# Mutational analysis of a minibinder directed at a CapF domain protein

The target was the capsular polysaccharide assembling protein CapF C-terminal domain-containing protein from Cyanobacteriota.

Target sequence: MKRFLSQAMNVDHRGCFWTALDQPWAEVNYVETLANKVRGNHYHQYTYELFFIISGEIEISIESLQSGERTTFLATKGEQILIEPYELHTFRTKTNAQWIAMLSQKIDPHNPDFHRLSSAAPAHQEGDIDVGLPSLVPTQPLSLLDN

Starting binder sequence: MILTEEELDEIAKEMNELKKEVKEELPESIAVVMIQAMTNALMNYIKYGTDGEVLYKLLDALKKFAKEEKEERQ

Folding the sequences together gives this model.
Amino acid sequence: MKRFLSQAMNVDHRGCFWTALDQPWAEVNYVETLANKVRGNHYHQYTYELFFIISGEIEISIESLQSGERTTFLATKGEQILIEPYELHTFRTKTNAQWIAMLSQKIDPHNPDFHRLSSAAPAHQEGDIDVGLPSLVPTQPLSLLDN
Amino acid sequence: MILTEEELDEIAKEMNELKKEVKEELPESIAVVMIQAMTNALMNYIKYGTDGEVLYKLLDALKKFAKEEKEERQ
């Protein structure tokens, strides 16, 4: 995960970043979320996602599934957050909030690169649960649908 | 939402004007992300037939953001 303000964009991978992620972002989403809501709680296997905060206060929690490193911080207007593959991320709005999300790959509705930890397996199952919740409820305490 | 040719031309014109403004008046990292968002959203509409409402919402949000950034820098 990389977090930066107005002058930090492209510092560490300016040329390589553009080459590695393709020049154009493949999907651009404008998101509005009411205060005290939860979005995300998922990771991507191949997709980079850049968030640009337009307004509001969002508590962002990120866990690297590869290193186990965990970070929680409050993001506000003007911040940019680059989510890398295998970074589990959850947005908890503290106010009404608006942001832009840009994805390095388009979401394929037949095979979306959205994945959840199936941590709350039923008593008779462990591991990844094939039945997850619809994308409309990604913030439910228990995800019944996989990514 | 499918835009008419006139609506698309007007959005592209307004986006080009905003790109020029932010490049001249806002910090580089903010200007870059705003330009990338507008350019890629428009390209996605043209190439893949995405929802044209996203273009209107994006443009409105970024105009407001730019206005507020300029006022805060005063």
């Amino acid at each position: 995960m990389k977090r930066f303000l107005s002058q930090a964009m492209n510092v560490d991978h300016r040329g390589c970043f553009w080459t590695a992620l393709d020049q154009p972002w493949a999907e651009v989403n404008y998101v509005e979320t009411l205060a005290n809501k939860v979005r995300g709680n998922h990771y991507h296997q191949y997709t980079y996602e850049l968030f640009f905060i337009i307004s509001g206060e969002i508590e962002i929690s990120i866990e690297s599934l590869q290193s186990g490193e965990r970070t929680t911080f409050l993001a506000t207007k003007g911040e940019q957050i680059l989510i890398e593959p295998y970074e589990l991320h959850t947005f908890r709005t503290k106010t009404n909030a608006q942001w832009i999300a840009m994805l390095s790959q388009k979401i394929d509705p037949h095979n979306p690169d959205f994945h959840r930890l199936s941590s709350a397996a039923p008593a008779h199952q462990e591991g990844d649960i094939d039945v997850g919740l619809p994308s409309l409820v990604p913030t439910q305490p228990l995800s019944l649908l996989d990514n | 939402m499918i835009l008419t040719e006139e609506e698309l031309d007007e959005i592209a014109k307004e986006m080009n004007e905003l790109k020029k403004e932010v490049k001249e008046e806002l910090p580089e990292s903010i200007a870059v992300v705003m330009i990338q968002a507008m350019t890629n959203a428009l390209m996605n509409y043209i190439k893949y037939g995405t929802d044209g409402e996203v273009l209107y919402k994006l443009l409105d949000a970024l105009k407001k953001f730019a206005k507020e950034e300029k006022e805060e820098r005063q």

All structures and binding changes described here were predicted by computation, not measured.

## Design 1

The starting binder, the first template, received E28G, Q36Y, N40A and E69L. On helix 2, Q36 and N40 hydrogen-bonded to target W25, and E28 grazed target Q7. On helix 3, E69 grazed target K77.

There was reason to expect far weaker binding, and the mutations were discarded. Y36 bonded to the backbone of target W25 and reached target V28 and M102, while A40 met target V28. However, the binder shifted, and its N44 lost a hydrogen bond to the backbone of target A26. The bulky tyrosine may have displaced helix 2.

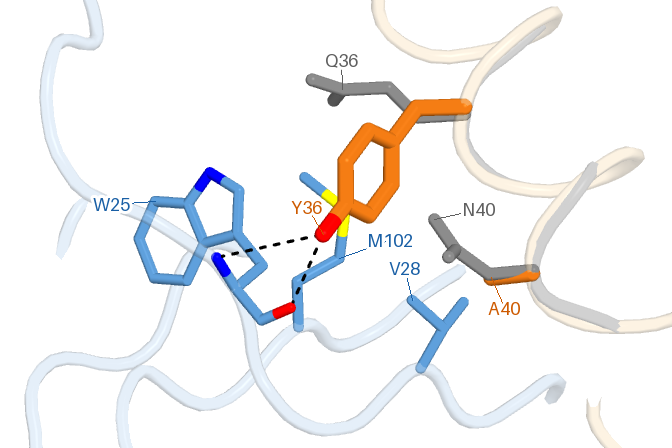
Q36Y and N40A near target W25, V28 and M102, with the old binder superposed on the new pose (old side chains gray, new ones orange, target residues blue). Only one of the repeated predictions is pictured each time, with dashes for its possible hydrogen bonds; the text goes by what most predictions agree on, which may be fewer bonds.

## Design 2

This design combined V33E, A37L, Y48W and K57W. V33 had rested against target F52 and Q80, A37 against target I100, Y48 against target K106, and K57 against target Y30.

Grafting these onto the template was predicted to loosen its grip greatly, and they were dropped. No reliable binding geometry emerged. A charge placed against target F52 was one plausible cause, since burying a carboxylate is costly.

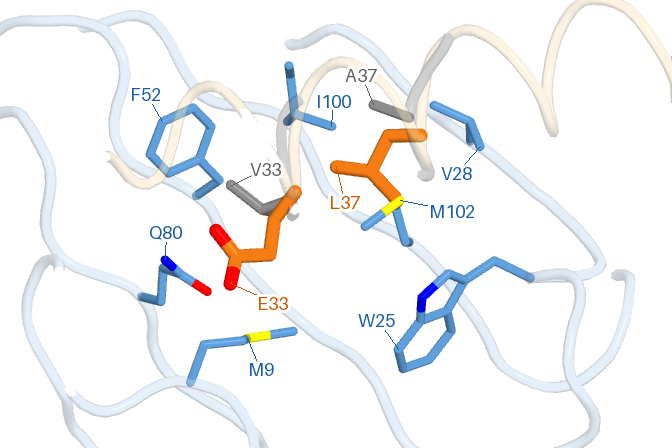
V33E and A37L, overlaid on the earlier pose, near target F52, Q80 and I100.

## Design 3

The mutations were V32K, Q36T and L58M. V32 had no stable partner, Q36 bonded to target W25, and L58 on helix 3 touched target I100.

The computed verdict was an improved binder, which became the template. K32 lay against target W18 and formed a salt bridge with target D22, T36 contacted target M102, and M58 spanned target Y30 and I100. Binder L62 also gained contact with target I54. The added charge pair and the reach of the flexible methionine may both have helped, although neither was tested alone.

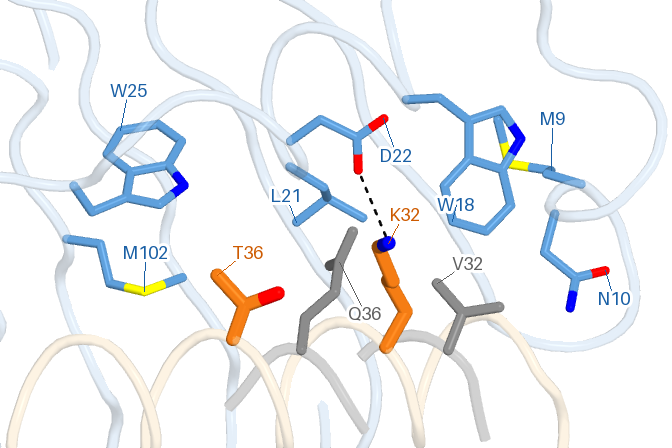
Q36T and V32K near target W18, D22, W25 and M102.

## Design 4

P27G, D51Q and M58E were introduced together. Of the two loop residues, P27 touched target Q7 and D51 made no lasting contact. M58 lay on target Y30 and I100.

Given these mutations, the binder was expected to bind far worse, and the template was kept. The variant could not be placed with confidence. Glutamate probably suited the nonpolar site poorly, and glycine may have slackened the loop.

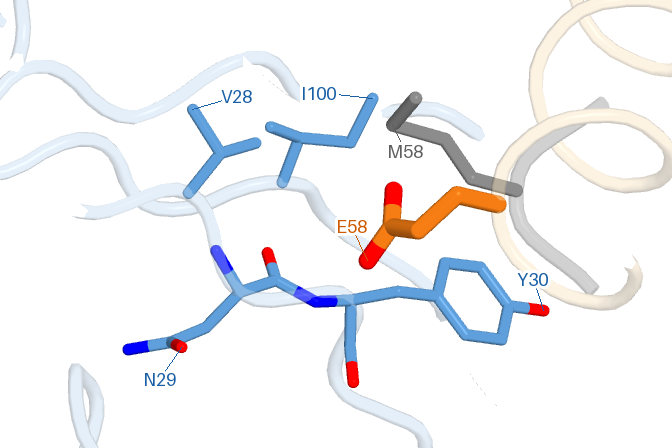
M58E, overlaid on the earlier pose, near target V28, Y30 and I100.

## Design 5

Helix 2 received S29E and N40F. S29 had touched target N10 and hydrogen-bonded to target Q80, while N40 bonded to the backbone of target W25.

The predictions gave reason to expect stronger binding, and both mutations were carried forward. E29 formed a salt bridge with target R3 and kept its backbone bond to target Q80. F40 lay against target P24 and W25. Either the new charge pair or greater nonpolar burial could have outweighed the lost hydrogen bonds.

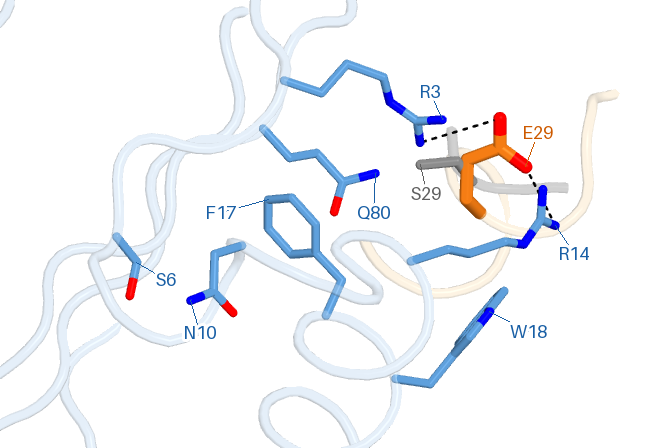
S29E near target R3, N10 and Q80.

## Design 6

This design carried I30L, K32Y, L62Y and E68D. I30 had contacted target F52, K32 target W18, and L62 target I54 and I100, while E68 paired with target K77.

Adding this set to the template sharply weakened its modelled grip, so none was retained. The resulting pose was uncertain. Tyrosine may have been too large and polar for the aliphatic surroundings of position 62.

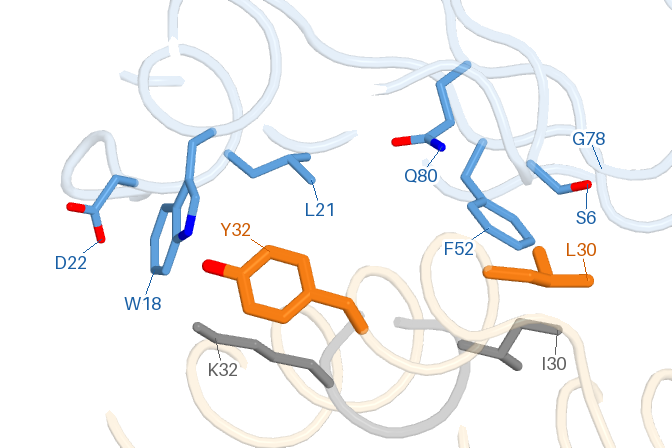
K32Y and I30L near target W18, D22 and F52.

## Design 7

V33L, Y48S and V54L were tested together. V33 sat against target F52 and Q80, Y48 lay along target K106, and V54 only brushed target Y30.

The predicted verdict was a severely impaired binder, and the template stood. No dependable pose was available to explain this. Leucine may have crowded position 33, and serine offered little to replace the tyrosine ring.

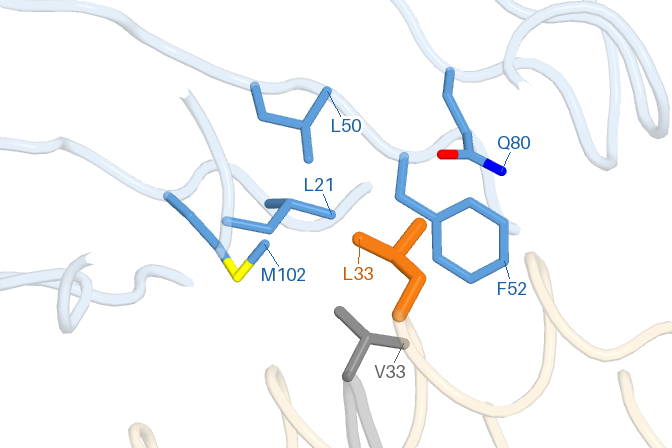
V33L near target L50, F52 and Q80.

## Design 8

The template received F40V, M43R, G49K and V54Q. F40 had covered target P24 and W25, and V54 brushed target Y30. Neither M43 on helix 2 nor G49 in the following loop had a steady partner.

With these mutations, the binder was predicted to bind better, and it became the template. V40 fitted along target W25, A26, E27 and V28, and R43 hydrogen-bonded to the backbone of target W25. K49 made no stable contact, and Q54 only skimmed target Y30 and P134. A compact valine beside a long hydrogen-bond donor plausibly matched this stretch of the target better.

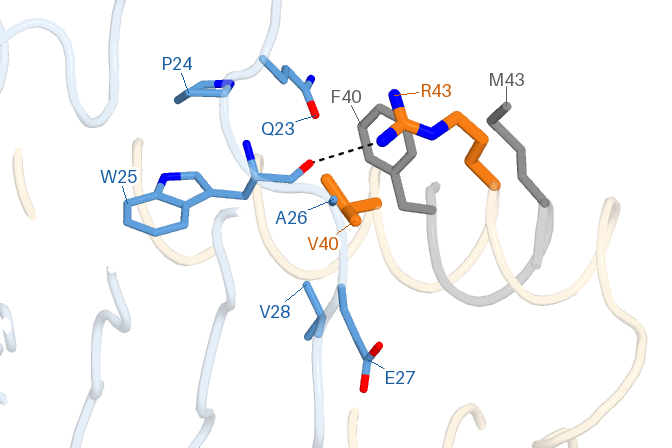
F40V and M43R along target P24 to V28.

## Design 9

The mutations were E29D, A37I and E69Q. In this template, E29 only grazed target A8, M9 and Q80, A37 touched target I100, and E69 formed a salt bridge with target K77.

Binding was expected to be about the same, and the template was retained. I37 reached target F52, I100 and M102, while D29 stayed peripheral and Q69 lost the salt bridge. Binder L62 also left target I100, and binder V40 left target E27. Gains and losses may have cancelled.

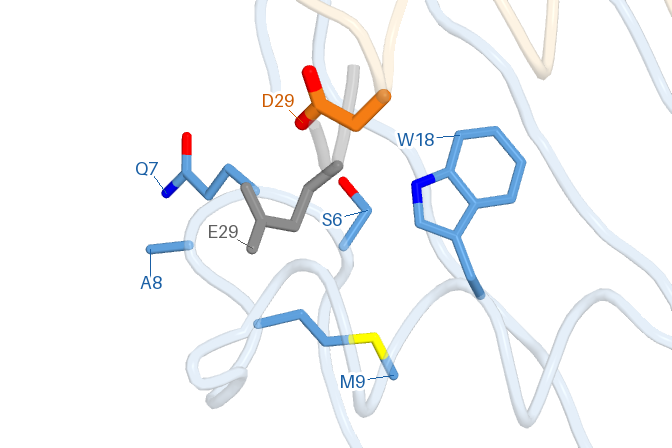
E29D near target S6, A8 and M9.

## Design 10

This design combined K32I, M58F, F65W and E69R. K32 had touched target W18, and M58 target Y30 and I100. F65 sat among target F52, I54, K77 and G78, and E69 paired with target K77.

Grafting these onto the template greatly loosened its predicted grip, and they were rejected. The complex could not be modelled reliably. The larger rings may have overfilled their sites, and R69 may have been repelled by target K77.

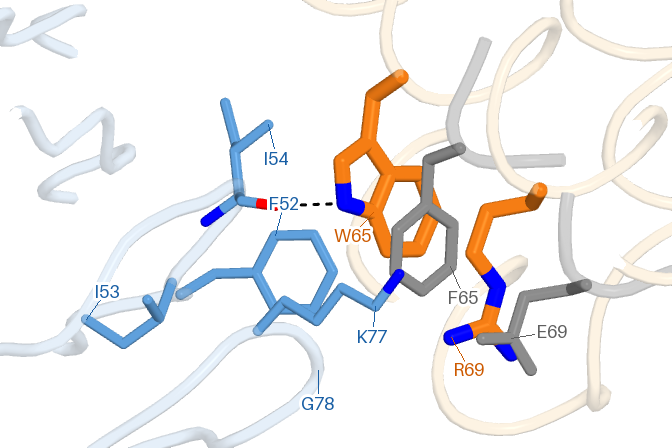
F65W and E69R near target F52, I54 and K77.

## Design 11

N44I, L62M, E68D and E69D were introduced. N44 had bonded to the backbone of target A26, L62 touched target I54 and I100, and both glutamates paired with target K77.

The computed verdict was an impaired binder, which was set aside. I44 touched target E27 but could not supply the hydrogen bond, M62 kept only target I100, and the shorter aspartates scarcely reached target K77. These losses apparently outweighed gains elsewhere, including a bond from binder Q54 to the backbone of target V28.

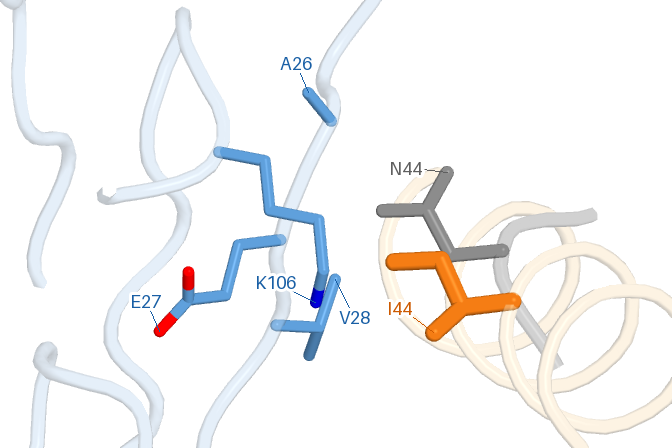
N44I near target A26, E27 and V28.

## Design 12

The template received N44D, K57T, L62H and E72I. N44 bonded to target A26, K57 lay on target Y30, L62 contacted target I54 and I100, and E72 paired with target K77.

Given this set, the binder was expected to bind much worse, and the template was unchanged. No trustworthy pose was obtained. A polar histidine between two target isoleucines was a likely liability, as was the loss of the amide donor at position 44.

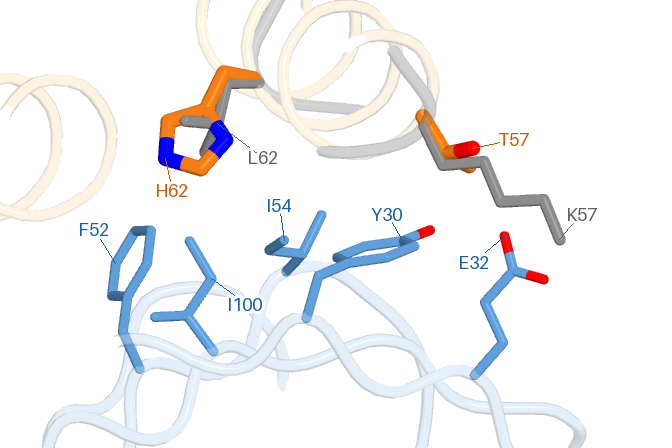
L62H and K57T, overlaid on the earlier pose, near target Y30, I54 and I100.

## Design 13

This design carried V40N, A61V and F65L. V40 had run along target W25 to V28, A61 touched target Y30 and I54, and F65 met target F52, I54, K77 and G78.

There was reason to expect weaker binding, so the mutations were not kept. N40 bonded to the backbone of target W25 but gave up the adjoining strand. L65 retained only target F52 and K77, while V61 kept the same partners. Reduced nonpolar contact on both helices was the probable cause.

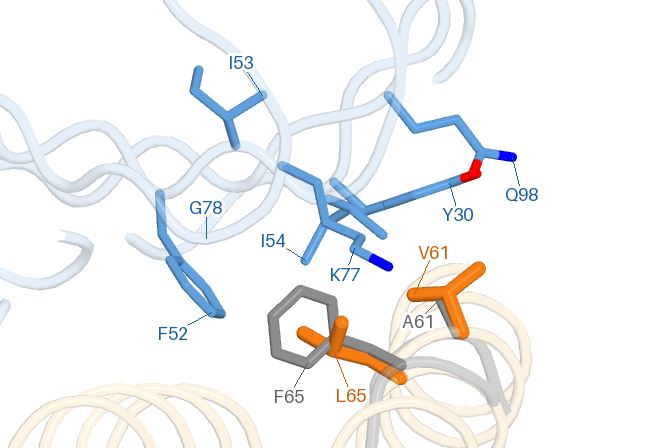
F65L and A61V near target Y30, F52, I54 and K77.

## Design 14

V33Y, M34W, A61W and F65V were combined. V33, M34 and F65 had converged on target F52, and A61 faced target Y30 and I54.

Placing these on the template was predicted to weaken its grip severely, and they were discarded. The binding mode was left unresolved. Three new aromatic rings probably demanded more room than the smaller V65 released.

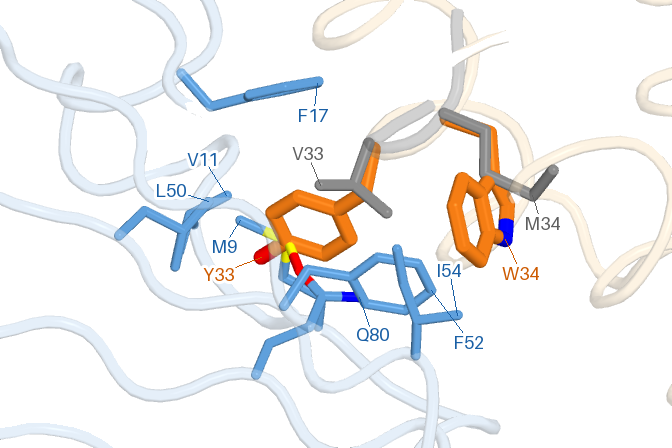
V33Y and M34W, overlaid on the earlier pose, near target L50, F52 and Q80.

## Design 15

The mutations were V40I, Y48D, F65I and E68D. V40 had lined target W25 to V28, Y48 touched target K106, F65 lay between target F52, I54, K77 and G78, and E68 paired with target K77.

The predicted verdict was a greatly impaired binder, and the template stood. D48 and D68 formed salt bridges with target K106 and K77, respectively. However, I40 lost target A26, I65 lost target K77 and G78, and binder E69 lost its salt bridge. Exposed charge pairs may have been poor compensation for two aromatic rings, although the contacts did not fully explain the size of the drop.

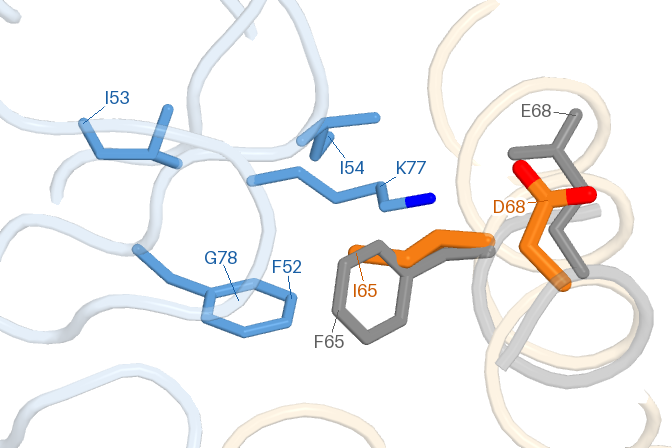
F65I and E68D near target F52, I54, K77 and G78.

## Design 16

E29S, Q54W, M58L and F65M were introduced together. E29 and Q54 had made only glancing contacts, M58 spanned target Y30 and I100, and F65 met target F52, I54, K77 and G78.

With these mutations, the binder was expected to bind worse, and they were not adopted. S29 bonded to target S6 and Q80, W54 lay on target Y30, and L58 kept both partners. M65 missed target G78, while binder A41, L62 and E69 lost their links to target V28, I54 and K77, respectively. Removing the flat ring may have altered how helix 3 was seated.

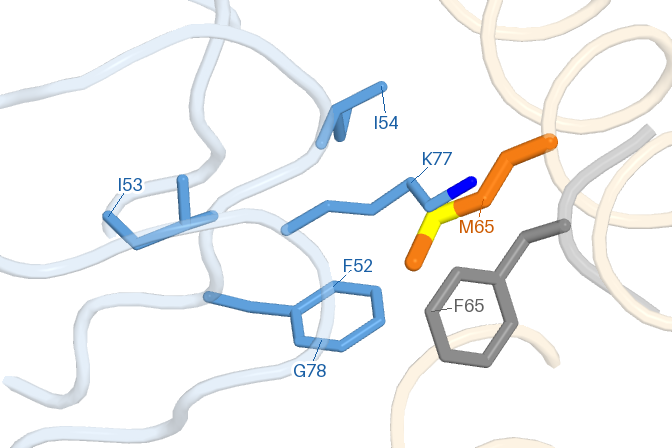
F65M near target F52, I54, K77 and G78.

## Final design and interface preferences

Design 8 was the best overall and was predicted to bind far better than the starting binder. It carried S29E, V32K, Q36T, N40V, M43R, G49K, V54Q and L58M.

Final binder sequence: MILTEEELDEIAKEMNELKKEVKEELPEEIAKVMITAMTVALRNYIKYKTDGEQLYKMLDALKKFAKEEKEERQ

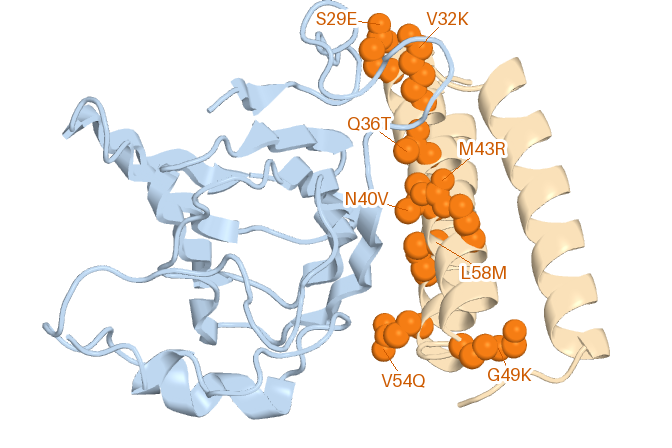
The final complex, with the target pale blue, the binder pale orange and side chains that differ from the start as orange spheres.

Because mutations always came in groups, preferences at single positions remained inferences. The predictions favored a nonpolar binder face of I30, V33, M34, A37, M58, A61, L62 and F65 over the target strands bearing Y30, F52, I54 and I100. Every design that replaced V33, M58, L62 or F65 fared worse, whereas isoleucine appeared tolerated at position 37.

Around this core, the predictions favored compact T36 and V40 against target M102 and W25 to V28, respectively, with R43 and N44 hydrogen-bonding to the target backbone. At the rim, they favored K32 on target W18, Y48 on target K106, and glutamates at 68, 69 and 72 within reach of target K77. They disfavored designs that put charged or polar groups in the core, added bulky rings at binder positions 33, 34, 58, 61 or 62, or replaced the phenylalanine at 65.